Biochemist: The target is an anti-sigma factor antagonist from the Bacteroidota/Chlorobiota group.

Target sequence: MNLTIEHNEDITILKVNEKKITSENSSTLKAKLLIEAQPNIRALIIDLSKVENIDSSGFGAFLLADRQLREHYIPTIIVGLNENVKYLFEILKLDRVFEIYNTVEEAIASL

Starting binder sequence: PSEAELKLELNRRVDRELERAAVEQIEEFRRDHPGDPRAQALIQLTLDLMADYEGEAAREDAAKEAEIRAAQ

The predicted pose of the binder on its target:
Amino acid sequence: MNLTIEHNEDITILKVNEKKITSENSSTLKAKLLIEAQPNIRALIIDLSKVENIDSSGFGAFLLADRQLREHYIPTIIVGLNENVKYLFEILKLDRVFEIYNTVEEAIASL
Amino acid sequence: PSEAELKLELNRRVDRELERAAVEQIEEFRRDHPGDPRAQALIQLTLDLMADYEGEAAREDAAKEAEIRAAQ
């Protein structure tokens, strides 16, 4: 699975460089997210700007990372949703769970 | 209550809210879009998401409960 991970001071940015998050790659995504979901970060930003579709296991990976970080009051932030993926987030009511911004820069500015 | 007990309670509260939201969404699709194949696909996505998440969350909670009992 093609991922880029950047540590900007205490903010971790994980970019998914895949067009689709599927059951075939979601276990790798989950493992990396849980490793990056550390108790001393200020936020975990998940950049989905290249992602065109996500299945249930992909959304589950995001929820599990948020579950791990919420014990430390650390937000999980989503950026770069296209129209299709944004619709899926809204239908699943995940816009109640995650802060959502258009860009990494906007997400960082919100902190 | 211990730190582990407080974290377990926090996670269970959030998980109940997620489950309630999922149930609300499924009921809304069934009520407003009966027989619509697209709505049925979104219901299935919601069910699959909750099953995957709840399974993982339950395993984490069981491990935390075992830690709590061992510390007593």

Structural biologist: Every structure and outcome here is a prediction, and none has been checked by experiment.

Biochemist: What do the binder substitutions D52→E and K64→R do?

Structural biologist: The pair is favored by the calculation and is carried forward. Both sit on the binder's second helix. D52 only grazes target S56 and S57, whereas the longer glutamate hydrogen-bonds to S56 and the S57 backbone. R64 keeps the lysine's salt bridge to target E71. The extra reach at 52 may help, but neither change is tested alone.

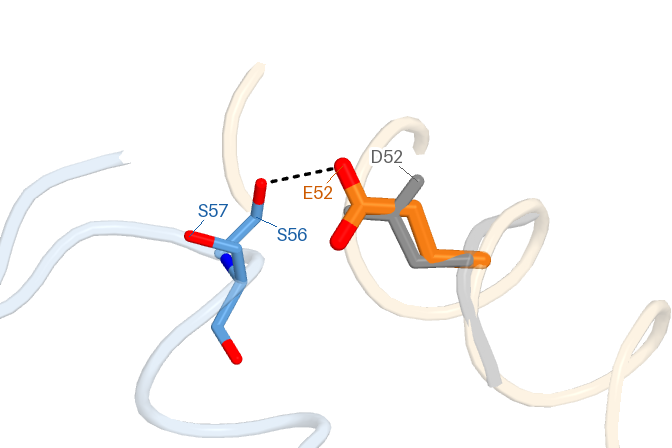
D52→E beside target S56 and S57, with the old side chain gray, the new one orange and target residues blue. Each close-up shows one of several predicted models, with close polar atoms joined by dashes; the text goes by what most predictions agree on, which may be fewer bonds.

Biochemist: What about N11→V with F29→M?

Structural biologist: That is far inferior by the score to the best design so far, and yields no reliable complex. On the binder's first helix, N11 lies against target R67 and hydrogen-bonds to R70 and E71, while F29 touches target I91. Valine's side chain cannot form hydrogen bonds, a plausible cost, though methionine may contribute.

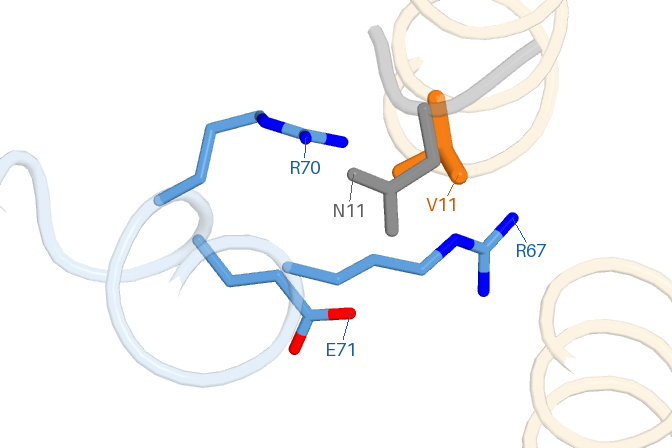
N11→V laid onto the earlier design's pose, near target R67, R70 and E71.

Biochemist: And F29→L alone?

Structural biologist: The score is essentially unchanged, so F29 stays. The smaller leucine loses the ring's contact with target I91, which suggests that this contact matters little.

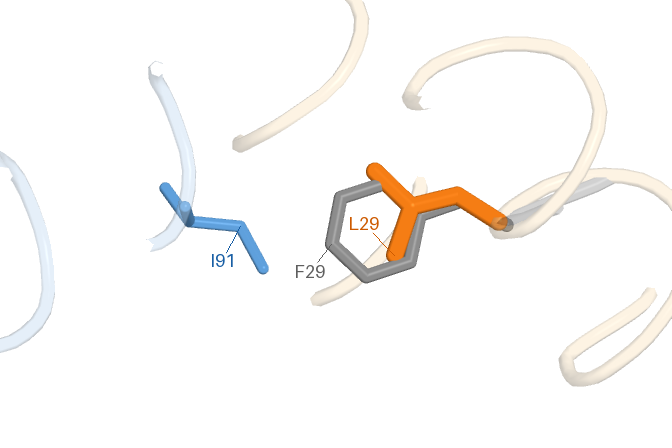
F29→L beside target I91.

Biochemist: How does F29→G fare with E52→Y?

Structural biologist: The calculation disfavors it. Glycine gives up the contact with target I91. Tyrosine trades glutamate's hydrogen bonds for packing against target S57, G60 and L64. Since leucine loses I91 harmlessly, glycine's poor helix propensity or the trade at 52 seems a likelier cause.

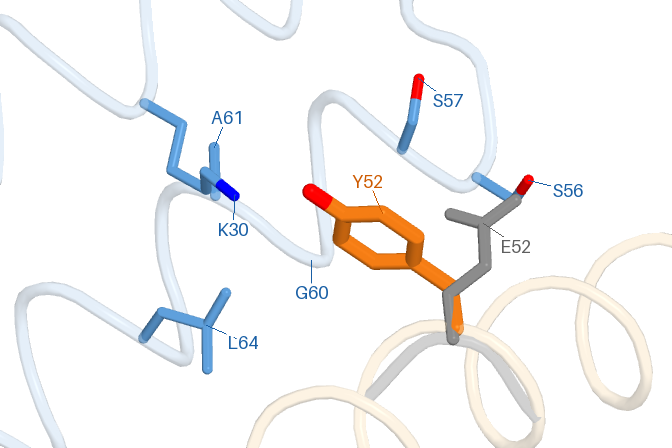
E52→Y among target K30, S56, S57, G60, A61 and L64.

Biochemist: Suppose N11→E comes with E52→D?

Structural biologist: That is computed to be highly unfavorable, with no trustworthy placement of the binder. Restoring aspartate shortens the side chain that reaches target S56 and S57, but the starting design accommodates it. Suspicion therefore falls on E11, which replaces a hydrogen-bond donor with a negative charge near target E71.

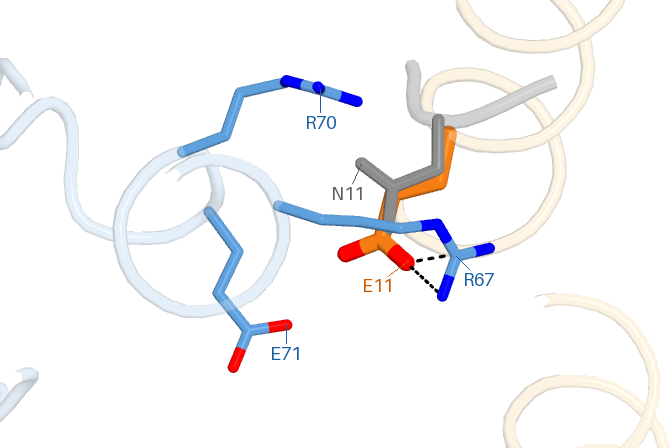
N11→E near target R67, R70 and E71.

Biochemist: What happens with A22→L?

Structural biologist: It is superior by the score and becomes the best design so far. Alanine, on the first helix, makes no lasting contact, while leucine reaches target L92 and K93, probably burying more nonpolar surface. The gain comes even though binder L18 loses target V97 and binder E52 loses its hydrogen bonds.

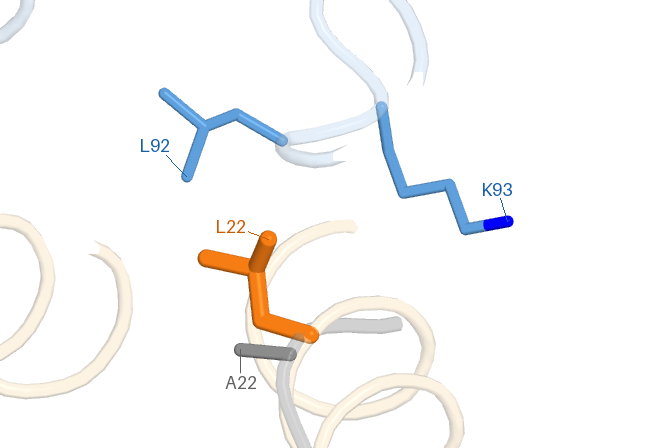
A22→L beside target L92 and K93.

Biochemist: How about K7→R with T46→I?

Structural biologist: This round is disfavored by the calculation. Arginine rests against target E71 just as lysine does. Isoleucine keeps threonine's contact with target L92 and adds I91, which binder Q25 now touches too. These added contacts leave the decline unexplained.

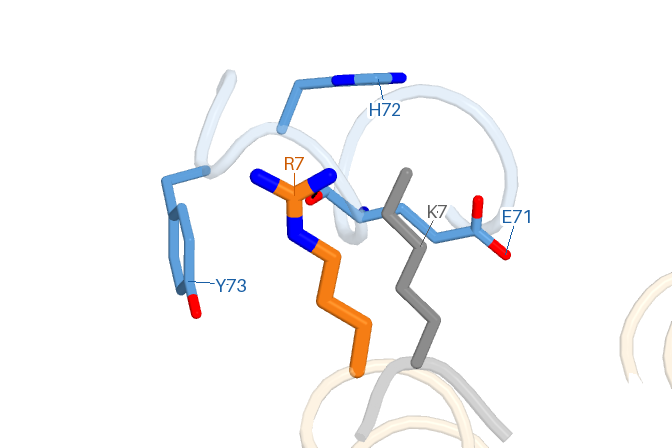
K7→R near target E71, H72 and Y73.

Biochemist: What comes of N11→Q and L22→W?

Structural biologist: Together they are computed to be favorable, and both are kept. Glutamine preserves asparagine's contacts with target R67, R70 and E71 and adds a hydrogen bond to the R67 backbone. Tryptophan keeps target L92, exchanges K93 for L63, and hydrogen-bonds to the L92 backbone. Binder L18 regains target V97, and binder L10 shifts from target R70 to E71. The longer amide and the large ring with its NH donor both look well suited, so the credit cannot be divided.

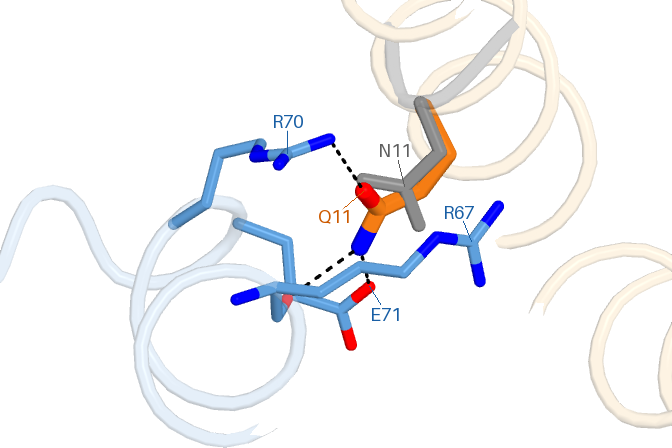
N11→Q beside target R67, R70 and E71.

Biochemist: And L49→Y with R64→E?

Structural biologist: The calculation strongly disfavors them, and finds no convincing complex. Binder L49 nestles among target F59, L63 and L92, where a bulky ring with a hydroxyl may fit poorly. Glutamate at 64 replaces the salt bridge partner of target E71 with a like charge. Either could be responsible.

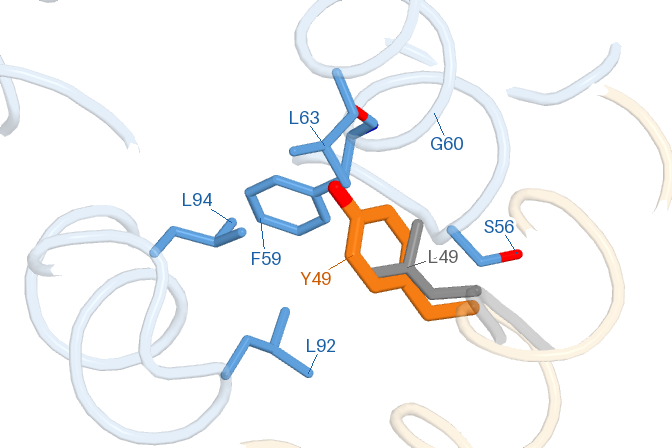
L49→Y among target S56, F59, G60, L63, L92 and L94.

Biochemist: What does W22→F do alongside E52→P?

Structural biologist: The result is much inferior by the score, and the binder's position is uncertain. Phenylalanine lacks tryptophan's donor for the target L92 backbone, although leucine manages without one. Proline replaces a glutamate lying against target S57 and could distort the second helix, making it the stronger suspect.

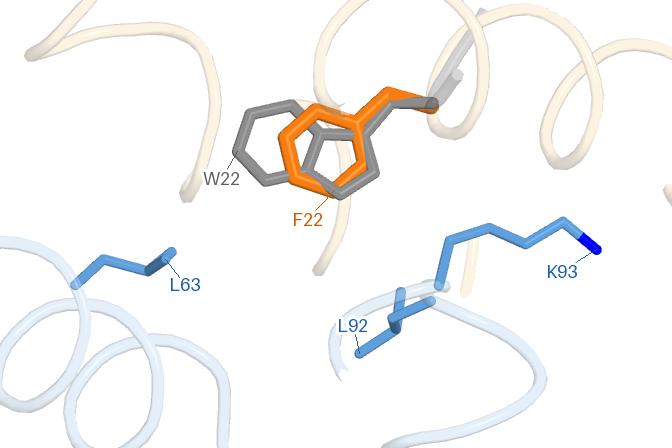
W22→F near target L63, L92 and K93.

Biochemist: What about E60→H by itself?

Structural biologist: It is computed to be unfavorable. The salt bridge from the second helix to target R67 becomes a hydrogen bond. Binder Y53 also loses target L64, and binder L10 slips from target E71 to R70. Histidine is mostly neutral, so I infer that R67 prefers a negative partner here.

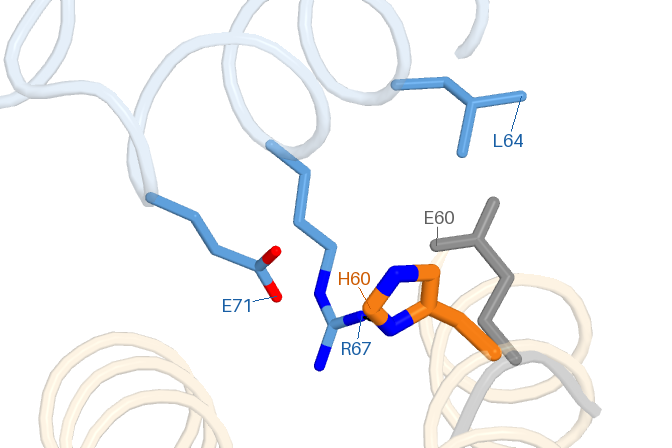
E60→H near target L64, R67 and E71.

Biochemist: How do Q11→T and L49→F compare?

Structural biologist: By the score, they are far inferior to the best design so far. Threonine still touches target R67 and bonds to R70 through its own backbone, but loses the hydrogen bonds to E71 and the R67 backbone. Phenylalanine keeps leucine's partners and adds target S56 and G60, while binder L45 loses target D55 and L92. A shortened reach at 11 and crowding at 49 are both plausible costs.

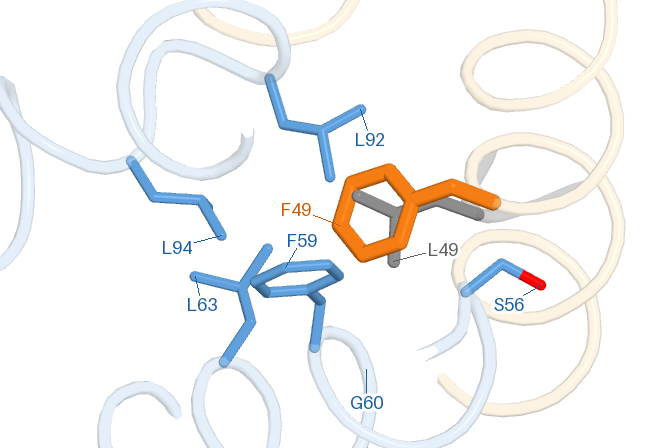
L49→F among target S56, F59, G60, L63, L92 and L94.

Biochemist: And L18→G with D48→F?

Structural biologist: That pair is heavily disfavored by the calculation, with no dependable binding arrangement. Glycine removes the leucine that covers target L63 and V97, and may loosen the first helix. Phenylalanine adds bulk where aspartate merely brushes target S56. Their effects cannot be separated.

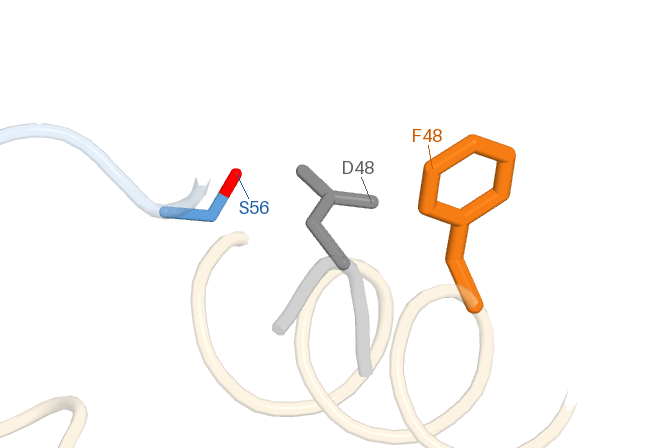
D48→F laid onto the earlier design's pose, near target S56.

Biochemist: What happens when F29→Y accompanies Y53→F?

Structural biologist: The outcome is computed to be very unfavorable. Y29 keeps only faint contact with target I91 and Y87. F53 still lies against target L63, L64 and R67, but lacks the hydroxyl that bonds to R70, and binder Q11 loses its bond to target E71. Given that leucine is tolerated at 29, I suspect the missing hydroxyl, though the new one could also hurt.

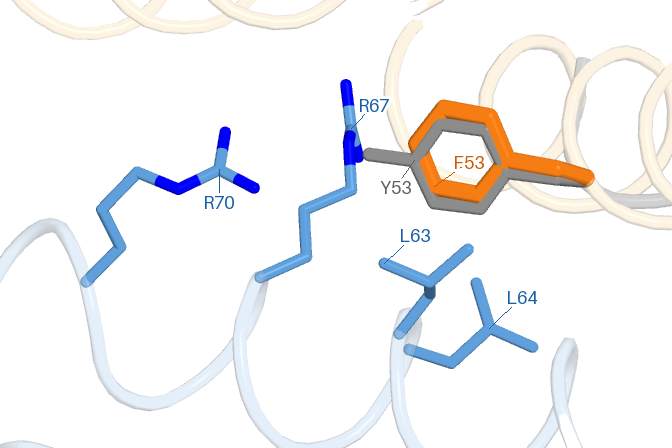
Y53→F among target L63, L64, R67 and R70.

Biochemist: What about D15→E with L45→I?

Structural biologist: The calculation disfavors them by a wide margin. Binder D15 forms salt bridges with target R67 and R70, while glutamate keeps only R67. Isoleucine retains target L92 but loses leucine's contacts with D55 and S56. Binder Q11 also loses its bond to target E71, and binder L18 leaves target L63. Length and branching seem to matter even when charge and hydrophobicity are preserved.

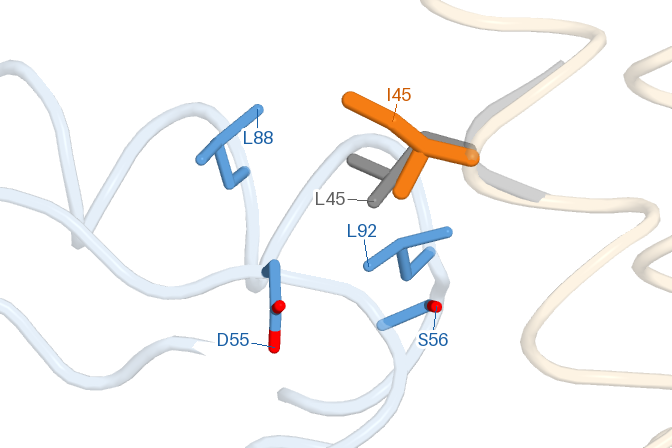
L45→I near target D55, S56, L88 and L92.

Biochemist: How does L18→F do with E52→Y?

Structural biologist: They are about level by the score and are not adopted. Phenylalanine covers target L63 and V97 as leucine does. Tyrosine extends glutamate's contact with target S57 to G60 and L64, while binder W22 loses its packing against target L92. Both rings appear tolerated, which points toward glycine in the earlier F29→G pairing, although gains and losses could cancel here.

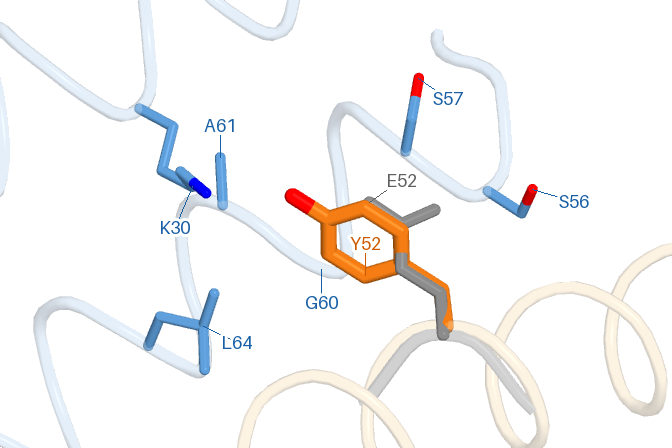
E52→Y among target K30, S56, S57, G60, A61 and L64.

Biochemist: And D48→S?

Structural biologist: The calculation is indifferent, so D48 remains. Both side chains only skim target S56, suggesting that the negative charge at this edge contributes little.

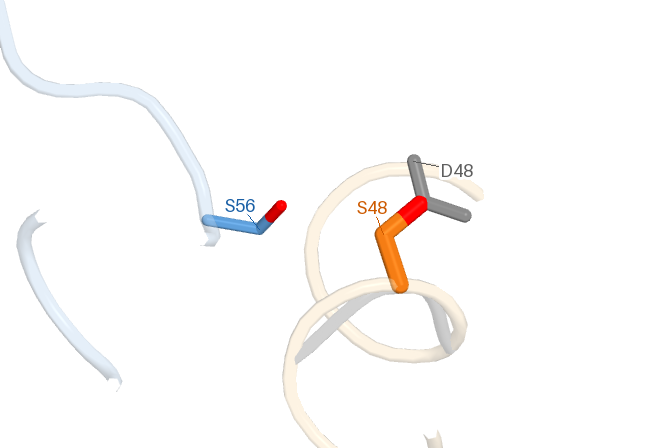
D48→S near target S56.

Biochemist: What do Q11→I and W22→R give?

Structural biologist: A design that is inferior by the score. Isoleucine lies against target R67 and R70 and bonds to R70 through its own backbone, but loses the bonds to E71 and the R67 backbone. Arginine keeps the hydrogen bond to the target L92 backbone and touches L92 and K93, yet gives up L63, as does binder L18. Losing the amide or uncovering L63 could each explain it.

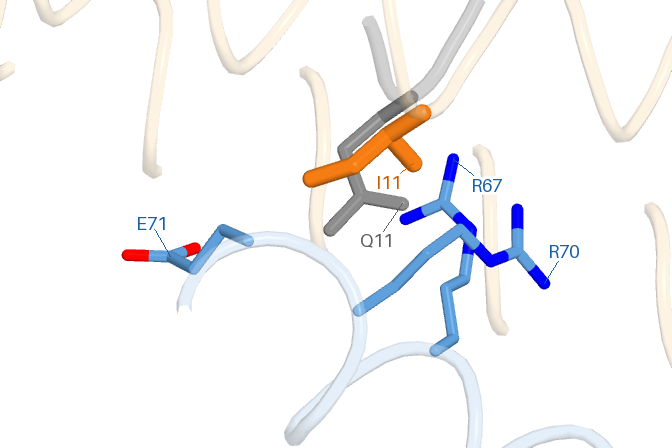
Q11→I beside target R67, R70 and E71.

Biochemist: Which design is best overall?

Structural biologist: The one carrying N11→Q, A22→W, D52→E and K64→R. It is far superior to the start by the score, and its interface is predicted with confidence.

Final binder sequence: PSEAELKLELQRRVDRELERAWVEQIEEFRRDHPGDPRAQALIQLTLDLMAEYEGEAAREDAAREAEIRAAQ

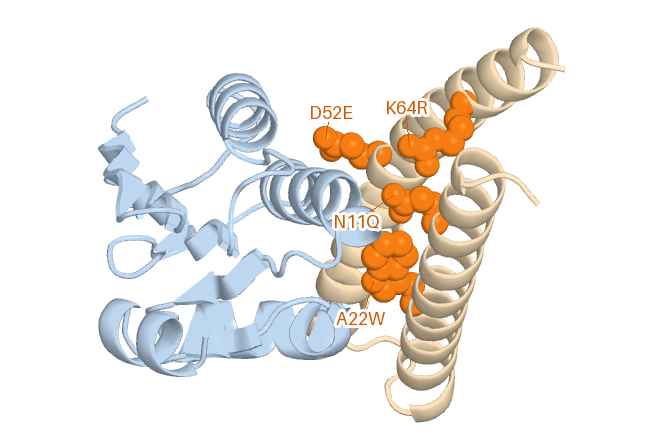
The final complex, with the target pale blue, the binder pale orange and side chains that differ from the start as orange spheres.

Biochemist: So what does this target want from a binder?

Structural biologist: The predictions favor nonpolar cover for target F59, L63, L92 and V97, supplied by binder L18, W22, L45 and L49. Position 22 gains from leucine over alanine, and the best design has tryptophan there. Position 18 appears to accept phenylalanine, whereas rings at 49 occur only in much poorer designs.

Around target R67, R70 and E71, they favor closely matched polar partners: an amide at binder 11, aspartate at 15, tyrosine at 53, acids at 60 and 61, and a positive side chain at 64. Binder E56 adds a salt bridge to target K30. Positions 29, 48 and 52 allow some variation.

The predictions argue against glycine or proline in these helices, acids facing target E71, losing the charge at 60 or the hydroxyl at 53, and branching close to the backbone at 11 or 45. Apart from position 60, those warnings come from paired substitutions and remain inferences.